Biochemist: How does an antibody cover a surface where exposed aromatic rings lie beside acidic loops? The rings invite close packing, while the carboxylates need polar partners if they give up their water. That is the problem posed by this cold shock domain-containing protein from Streptomyces.

The target sequence is: MPRGTVKWFGPDEGYGVIVRNGGEPDAIVYFSAIQMCCRARGLMTGDKVSFDVMADSEGVRAENVRRTEPGCWASRVDDPP

The starting antibody Fv is: VH: QVQLLESGAELARPGASVKLSCKASGYTFTGHDMQWVRQRPGQGLEWIGAINARVDIIRYSQKFKGKATLTADTSSSTASMQLSSLASEDSAVYYCARIGPRSGYWGQGTSVTVSS VL: DIQMTQSPSSLSASLGGKVTITCKANQDIIDLLAWYQHKPGKGPRLLIYYASTLESGISSRFSGSGSGRDYSFSISNLEPEDAATYYCLQLLGFPRTFGGGTKLEIK

Modelled complex:
């Protein structure tokens, strides 16, 4: 299962970038591709994620993105107040 | 305070290029897209594109591919847009902006006039 | 691309009156819509974000409503400084897209 680490996510921009494990090209994650359980807080730099990979002539996208360490239902150590 | 300061007005001949700049302050430059918007005389606002210097993602509206080139310099917190092969229809006011679902910060606009 | 259809393209109204402007998207934009005021010689000014939330420092005479594909913006108790062009902007997708604008004149 593809895994990676969030490099950056912009709530105002509605997208971010995931550095994939194993040195694969980075994947773009759109807000709509984040599993609903993770959308309330979004993604943050450093989040560990798993996802499906979609690749086409426009580039590499992540789909069905979910936080894994901790999972979407758990608070992050650095969650915003 | 977020501030976006745009470069001064440009006069150009058809076929020339101009480079517009936008200096950002009051926020982390690499934390957000810098977006560009134009307004031709008597027309509405048109989105040109966006650049994110942190993740090196550049987006263009299809209409402006080949016309606009976006760059950013993180050391000076400055975004730039080069407009190439200028024609009279490129005469407009050009804005830089940091825009999102909760925010909207805009430069004052840069006038570009292309005349024979 | 997400298309925004804004109506009307122009309006004329009296001081103290009320106007309503609409934007329709060609798909659900899940309230990711902003309303802007634009006056000549200035950058656009954000009035309403998330379809209905008033920006800090903006008069409560401005309001926004709607959901899905259909959004409305209203100005009550019109003042002379409300003369401007108003735009909706969708923020769900790329490219970002504006409505065609509504030029408001105060008579």

Structural biologist: The structures and outcomes we discuss are all model predictions, not experimental results. Numbering runs sequentially along each chain, with HC and LC marking the antibody's heavy and light chains. At the start, HC CDR-H2 lies against the target's strands, around W8, Y15 and V17. CDR-H3 meets target D12, CDR-H1 meets E13, and LC CDR-L3 reaches E13 and Y15.

Biochemist: With that design as the baseline, is the LC G93V mutant expected to bind less well?

Structural biologist: Yes, weaker binding is predicted, so the baseline stays. Neither glycine nor valine makes steady contact from this CDR-L3 position. Elsewhere, LC I30 gains packing on target F31 and HC H32 on E13, but hydrogen bonds from HC G31 to target W8 and from HC R54 to the K7 backbone disappear. The cost may therefore be indirect.

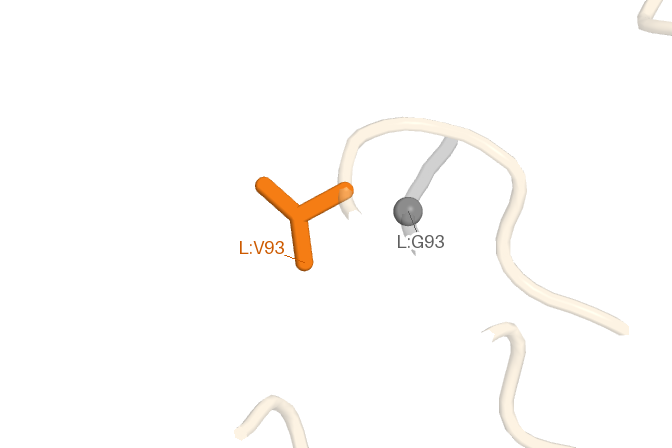
LC G93V, with the old side chain gray and the new one orange; target residues, blue in these close-ups, are too distant to be drawn here. Throughout, dashed lines are the polar contacts of just the one model drawn; the text follows the consensus of the predictions, so the two can differ.

Biochemist: With HC I99V + LC R96T, would the antibody be expected to hold on more firmly?

Structural biologist: No, far less firmly, and no reliable binding pose emerges. HC I99 only grazes target D12 in the baseline, whereas LC R96 hydrogen-bonds to the backbone of target E13. Threonine is probably too short to replace that arginine, although the mutations are not separated.

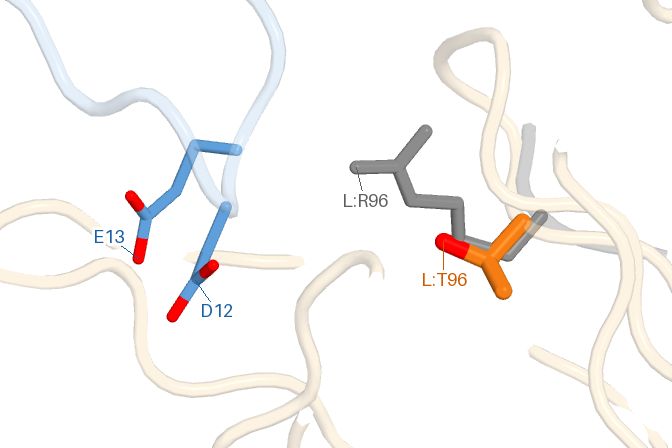
LC R96T, laid onto the baseline's pose, with target D12 and E13.

Biochemist: Is HC R54Q + LC E55Q + LC F94I predicted to bind more strongly?

Structural biologist: No, it appears to bind much more weakly, and its placement is uncertain. In the baseline, HC R54 packs against target W8 and bonds to the K7 backbone, LC F94 rests on target Y15, and LC E55 has no steady partner. Disturbing both aromatic contacts together may be too much.

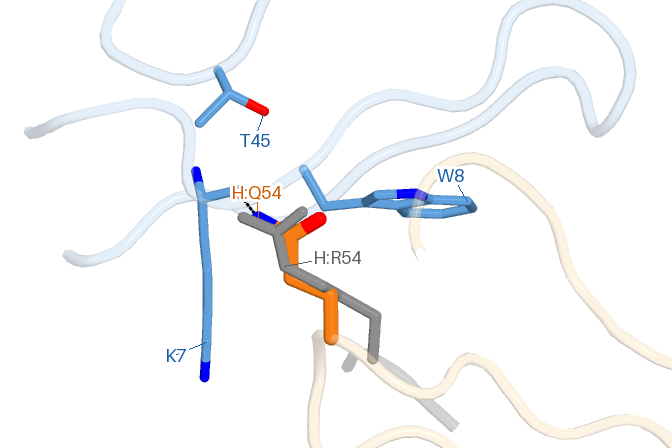
HC R54Q beside target K7, W8 and T45.

Biochemist: Quick question: does HC R59W + HC G100Y + HC S103K improve predicted binding?

Structural biologist: No, it is far worse, with no trustworthy pose. The mutant replaces R59, which lies on target Y15 and hydrogen-bonds to Y30, and S103, which hydrogen-bonds to target D12. It also puts a large ring at G100, right beside D12. Lost bonds or crowding could each be responsible.

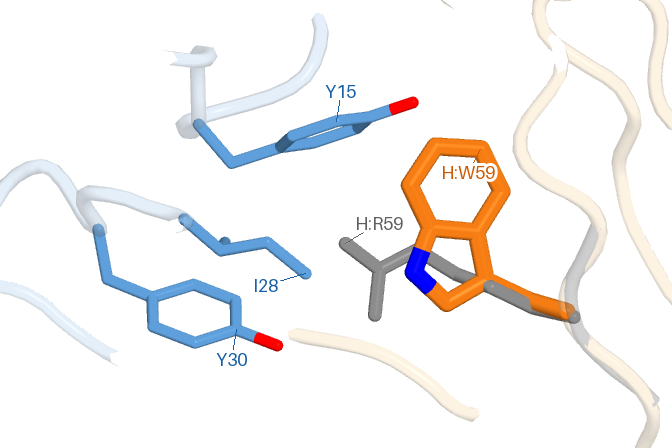
HC R59W, laid onto the baseline's pose, with target Y15, I28 and Y30.

Biochemist: Compare HC N52Q + HC G100N with the baseline: which is modelled to bind more tightly?

Structural biologist: The baseline, by a wide margin; the mutant has no dependable pose. N52 sits against target W8, where a longer amide may not fit. G100 may provide room or backbone flexibility near target D12, but both mutants that replace it carry other changes. We still have the starting design.

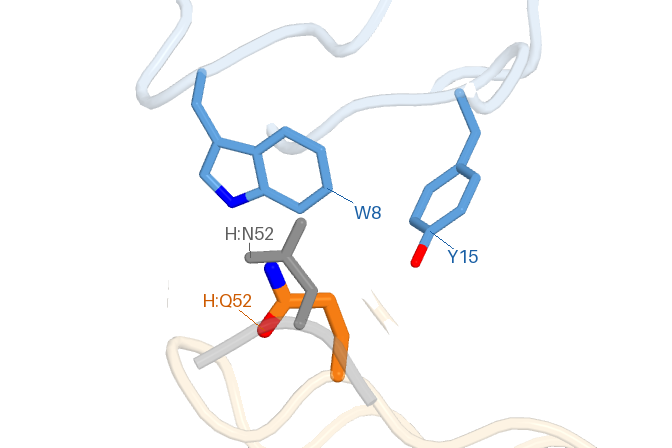
HC N52Q beside target W8 and Y15.

Biochemist: Would HC P101F + LC F94I be a stronger or a weaker candidate?

Structural biologist: Much stronger, the prediction suggests, and it becomes the baseline. Proline at this CDR-H3 position simply packs against target D12. Phenylalanine extends the packing to G14 and F31, and its backbone hydrogen-bonds to both the backbone and side chain of D12. That makes chemical sense, since proline has no backbone NH to donate. HC R102 trades its salt bridge with D12 for a backbone hydrogen bond, while LC I94 leaves target Y15 and just brushes Y30. The contacts point toward HC F101, though the gain belongs to the pair.

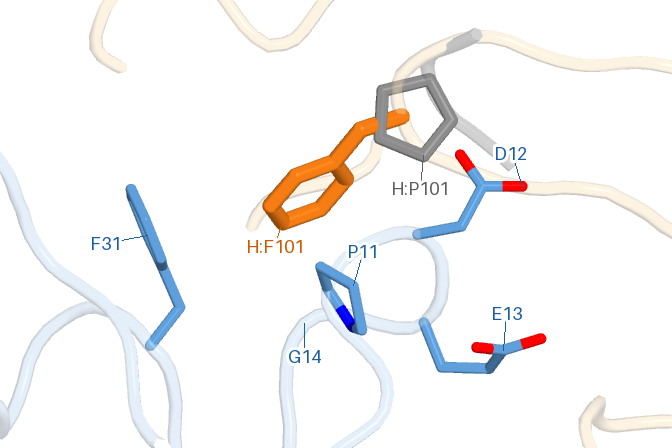
HC P101F with target P11, D12, E13, G14 and F31.

Biochemist: Would HC G31F + HC F101S be expected to bind less well than this baseline?

Structural biologist: Yes, far weaker binding is predicted, without a credible pose. Serine keeps a backbone NH but cannot cover target G14 and F31 as a ring does. Meanwhile, phenylalanine adds bulk in CDR-H1, where glycine only skims target W8 and E13. Either could do the damage.

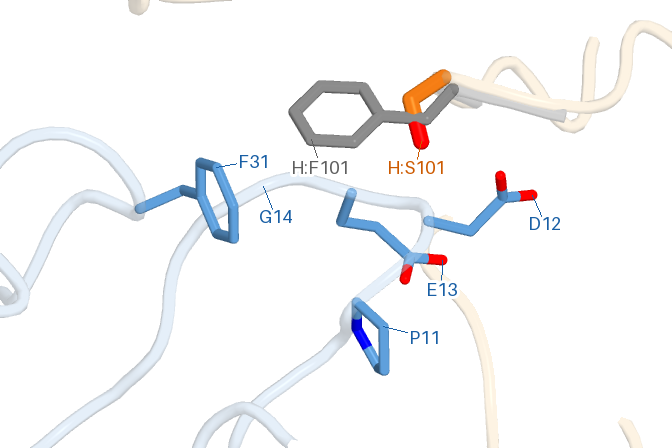
HC F101S with target P11, D12, E13, G14 and F31.

Biochemist: Would HC G31S + HC H32Y + HC F101R give a firmer predicted hold?

Structural biologist: No, a looser one. S31 contributes as little contact as glycine. Y32 still packs on target E13 but lacks histidine's hydrogen bond to it. R101 preserves the backbone bonds to target D12 and touches F31, yet loses G14. Those losses plausibly add up, and the baseline stands.

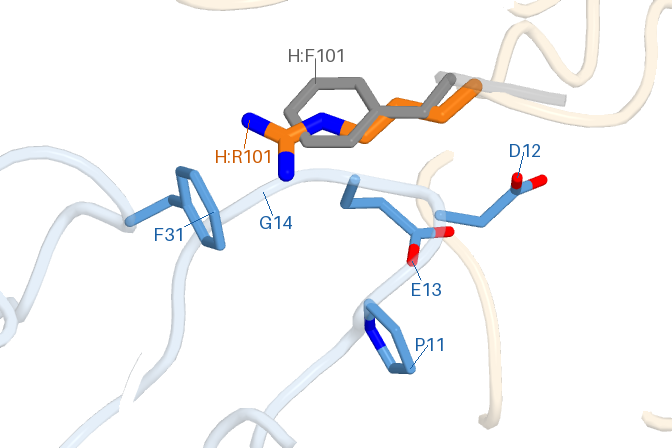
HC F101R with target P11, D12, E13, G14 and F31.

Biochemist: Is HC D56N + LC E55Q + LC G93V predicted to bind more strongly?

Structural biologist: Yes, it appears to, and all three mutations are carried forward. LC V93 now packs on target Y30, while LC I94 gains packing on Y15 and a backbone hydrogen bond to Y30. In exchange, HC I57 leaves target Y15 and I28, and HC R59 loses its bond to Y30. Positions HC 56 and LC 55 make no steady contact before or after, though removing their negative charges may help near an acidic site. Since G93V alone is unfavorable in the starting design, any benefit from it seems to depend on its surroundings.

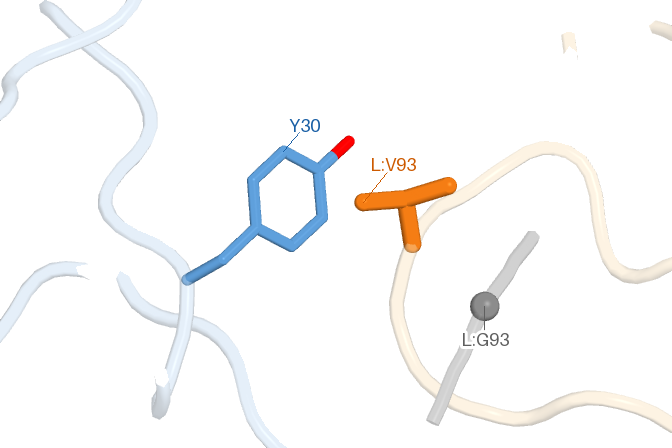
LC G93V beside target Y30.

Biochemist: Does HC S103T + LC Y49N + LC L92Y raise the predicted affinity?

Structural biologist: No, it stays about the same, so we keep the baseline. HC T103 retains the hydroxyl bond to target D12 and adds packing there. LC Y92 rests on target S32, which leucine hardly reaches, and framework position LC 49 has no steady contact either way. The extra packing brings no evident net gain.

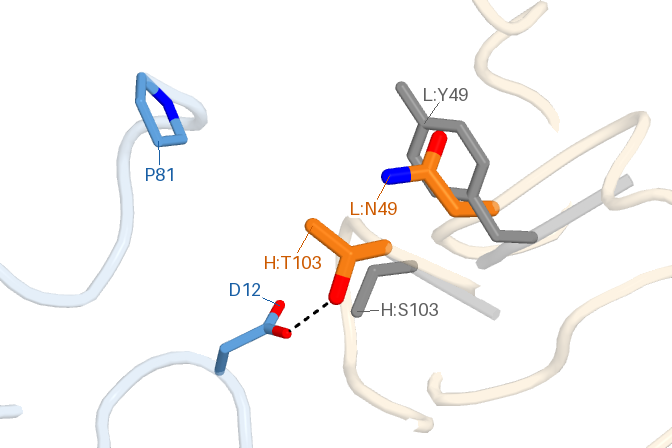
HC S103T + LC Y49N with target D12 and P81.

Biochemist: Between HC I57S + HC F101W + HC R102K and the baseline, which should bind more tightly?

Structural biologist: The baseline is predicted to. S57 touches target W8 in place of isoleucine's contact with V17. W101 still covers target G14 and F31, but its backbone loses the bond to the D12 side chain, as does that of K102. A salt bridge between HC R98 and target D12 appears, apparently without making up the difference. Tryptophan cannot be blamed on its own.

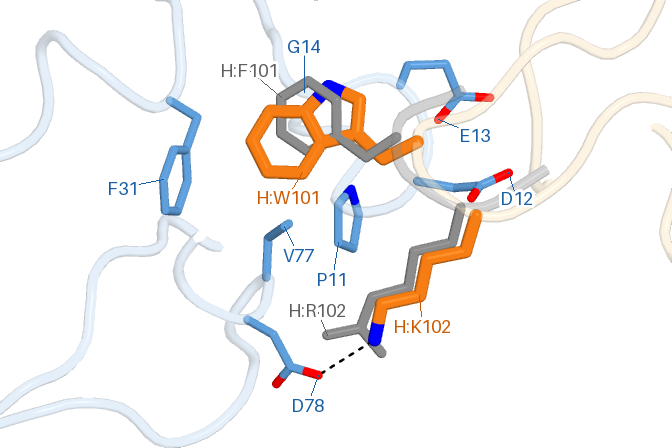
HC F101W + HC R102K with target residues including D12, G14, F31 and D78.

Biochemist: Is LC L32I + LC Y50R a stronger or a weaker candidate?

Structural biologist: Neither; its computed binding seems equivalent, and it is not adopted. Leucine and isoleucine both make only glancing contact with target F31. In CDR-L2, R50 exchanges tyrosine's packing on target P80 and P81 for a salt bridge with D78, which may be an even trade.

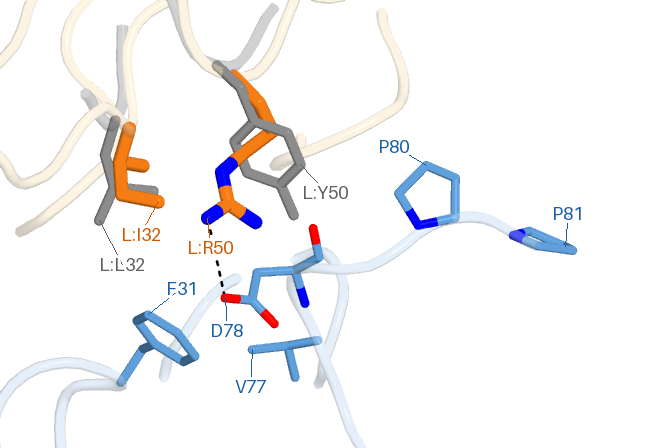
LC Y50R + LC L32I with target residues including F31, D78, P80 and P81.

Biochemist: Is weaker binding expected from HC V55L + HC F101K + LC I30Q?

Structural biologist: Yes, weaker binding is predicted. HC K101 keeps the backbone bonds to target D12 but gives up G14 and F31. HC L55 retains target K7 and W8 while losing V17, and nearby HC N52 and I57 also lose packing. LC Q30 remains peripheral, near target S32 and R41. Poorer nonpolar coverage is a reasonable explanation.

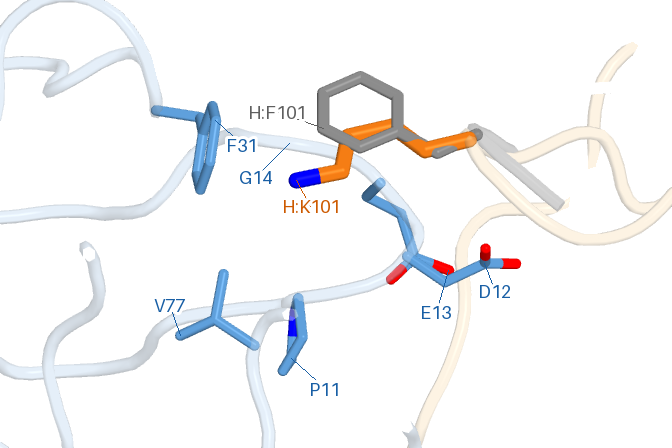
HC F101K with target residues including D12, G14 and F31.

Biochemist: With HC H32Y + HC F101R, is the antibody expected to grip more firmly?

Structural biologist: No, far less firmly, so the baseline is unchanged. Y32 again lacks the hydrogen bond to target E13. R101, however, keeps the D12 bonds and the packing on target G14 and F31, and even bonds to the P11 backbone. The contacts do not explain so large a drop. Both mutants containing this pair fare poorly, leaving the individual effects unresolved.

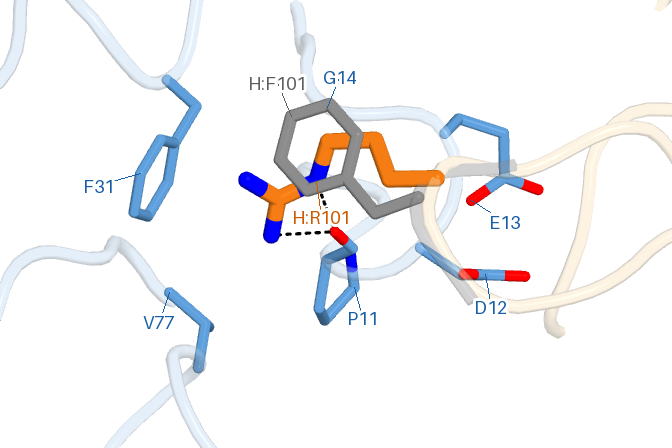
HC F101R with target residues including P11, D12, G14 and F31.

Biochemist: Is LC I94F predicted to bind more strongly?

Structural biologist: Yes, it appears stronger and becomes the baseline. This single mutation restores the original phenylalanine. Both residues pack on target Y15 and Y30 and make a backbone hydrogen bond to Y30, and HC D33 actually loses a backbone bond to target E13. The contact pattern therefore does not explain the gain, but a flat ring may fit the tyrosines better than a branched chain.

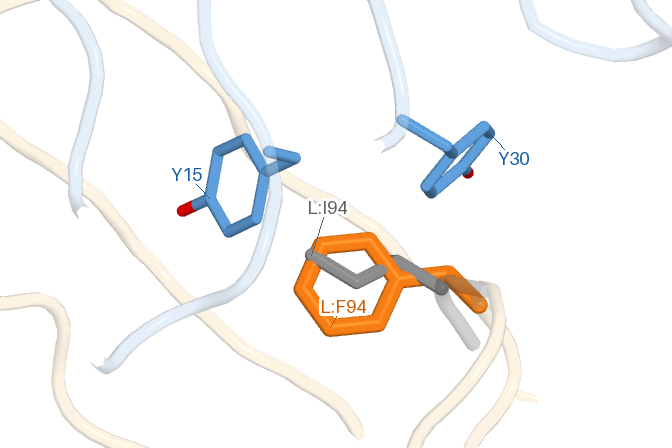
LC I94F with target Y15 and Y30.

Biochemist: And does HC R54Q + LC I30D improve predicted binding?

Structural biologist: No, it is worse. HC Q54 still packs on target W8, but LC D30 abandons isoleucine's contact with F31, a ring poorly suited to a carboxylate partner. HC N52 also loses a hydrogen bond to target Y15, although HC D33 regains its backbone bond to E13. Reduced packing and a more negative antibody could both contribute.

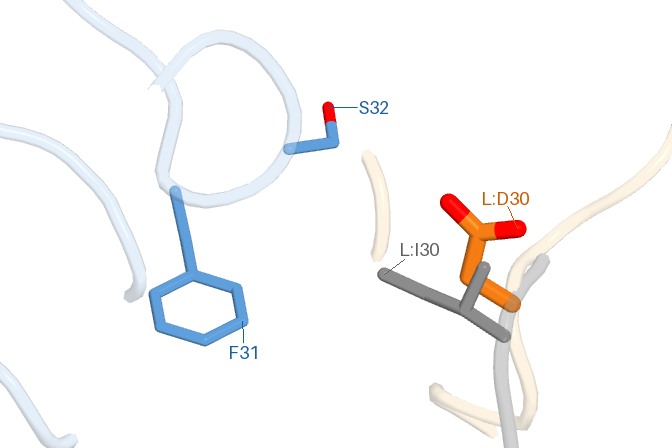
LC I30D with target F31 and S32.

Biochemist: Which design comes out best overall?

Structural biologist: The one carrying HC D56N + HC P101F + LC E55Q + LC G93V, with LC F94 restored. It is predicted to bind far better than the start, and its interface is modelled with confidence.

Its sequence is: VH: QVQLLESGAELARPGASVKLSCKASGYTFTGHDMQWVRQRPGQGLEWIGAINARVNIIRYSQKFKGKATLTADTSSSTASMQLSSLASEDSAVYYCARIGFRSGYWGQGTSVTVSS VL: DIQMTQSPSSLSASLGGKVTITCKANQDIIDLLAWYQHKPGKGPRLLIYYASTLQSGISSRFSGSGSGRDYSFSISNLEPEDAATYYCLQLLVFPRTFGGGTKLEIK

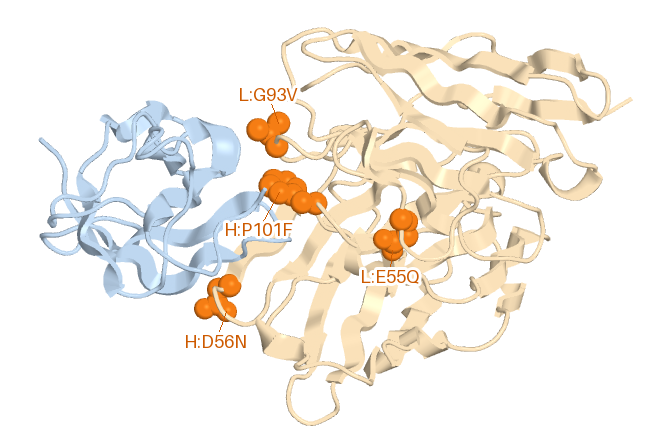
The final complex, with the target pale blue, the antibody pale orange and side chains that differ from the start as orange spheres.

Biochemist: So what does this target want from a binder?

Structural biologist: The predictions favor nonpolar cover for its rings and well-placed hydrogen bonds for its acidic loop. At HC 101 they favor phenylalanine, whose ring covers target G14 and F31 while its backbone engages D12. The HC R102 backbone and a small hydroxyl side chain at HC 103 also hold D12, while HC H32 and LC R96 bond to target E13. An aromatic ring at LC 94 suits target Y15 and Y30, the clearest isolated preference, with LC V93 alongside. HC N52, R54, V55 and I57 cover the patch around target W8 and V17, LC I30 meets F31, and neutral amides at HC 56 and LC 55 accompany an improvement.

The cautions come mostly from combined mutations. The predictions disfavor mutants that enlarge HC G100, shorten LC R96, replace HC H32 or R54, put an acid at LC 30, or exchange HC F101 for serine, lysine, arginine or tryptophan. An acidic site does not automatically reward positive charge: the favored design covers the rings and relies on hydrogen bonds, many involving backbone, to hold the loop.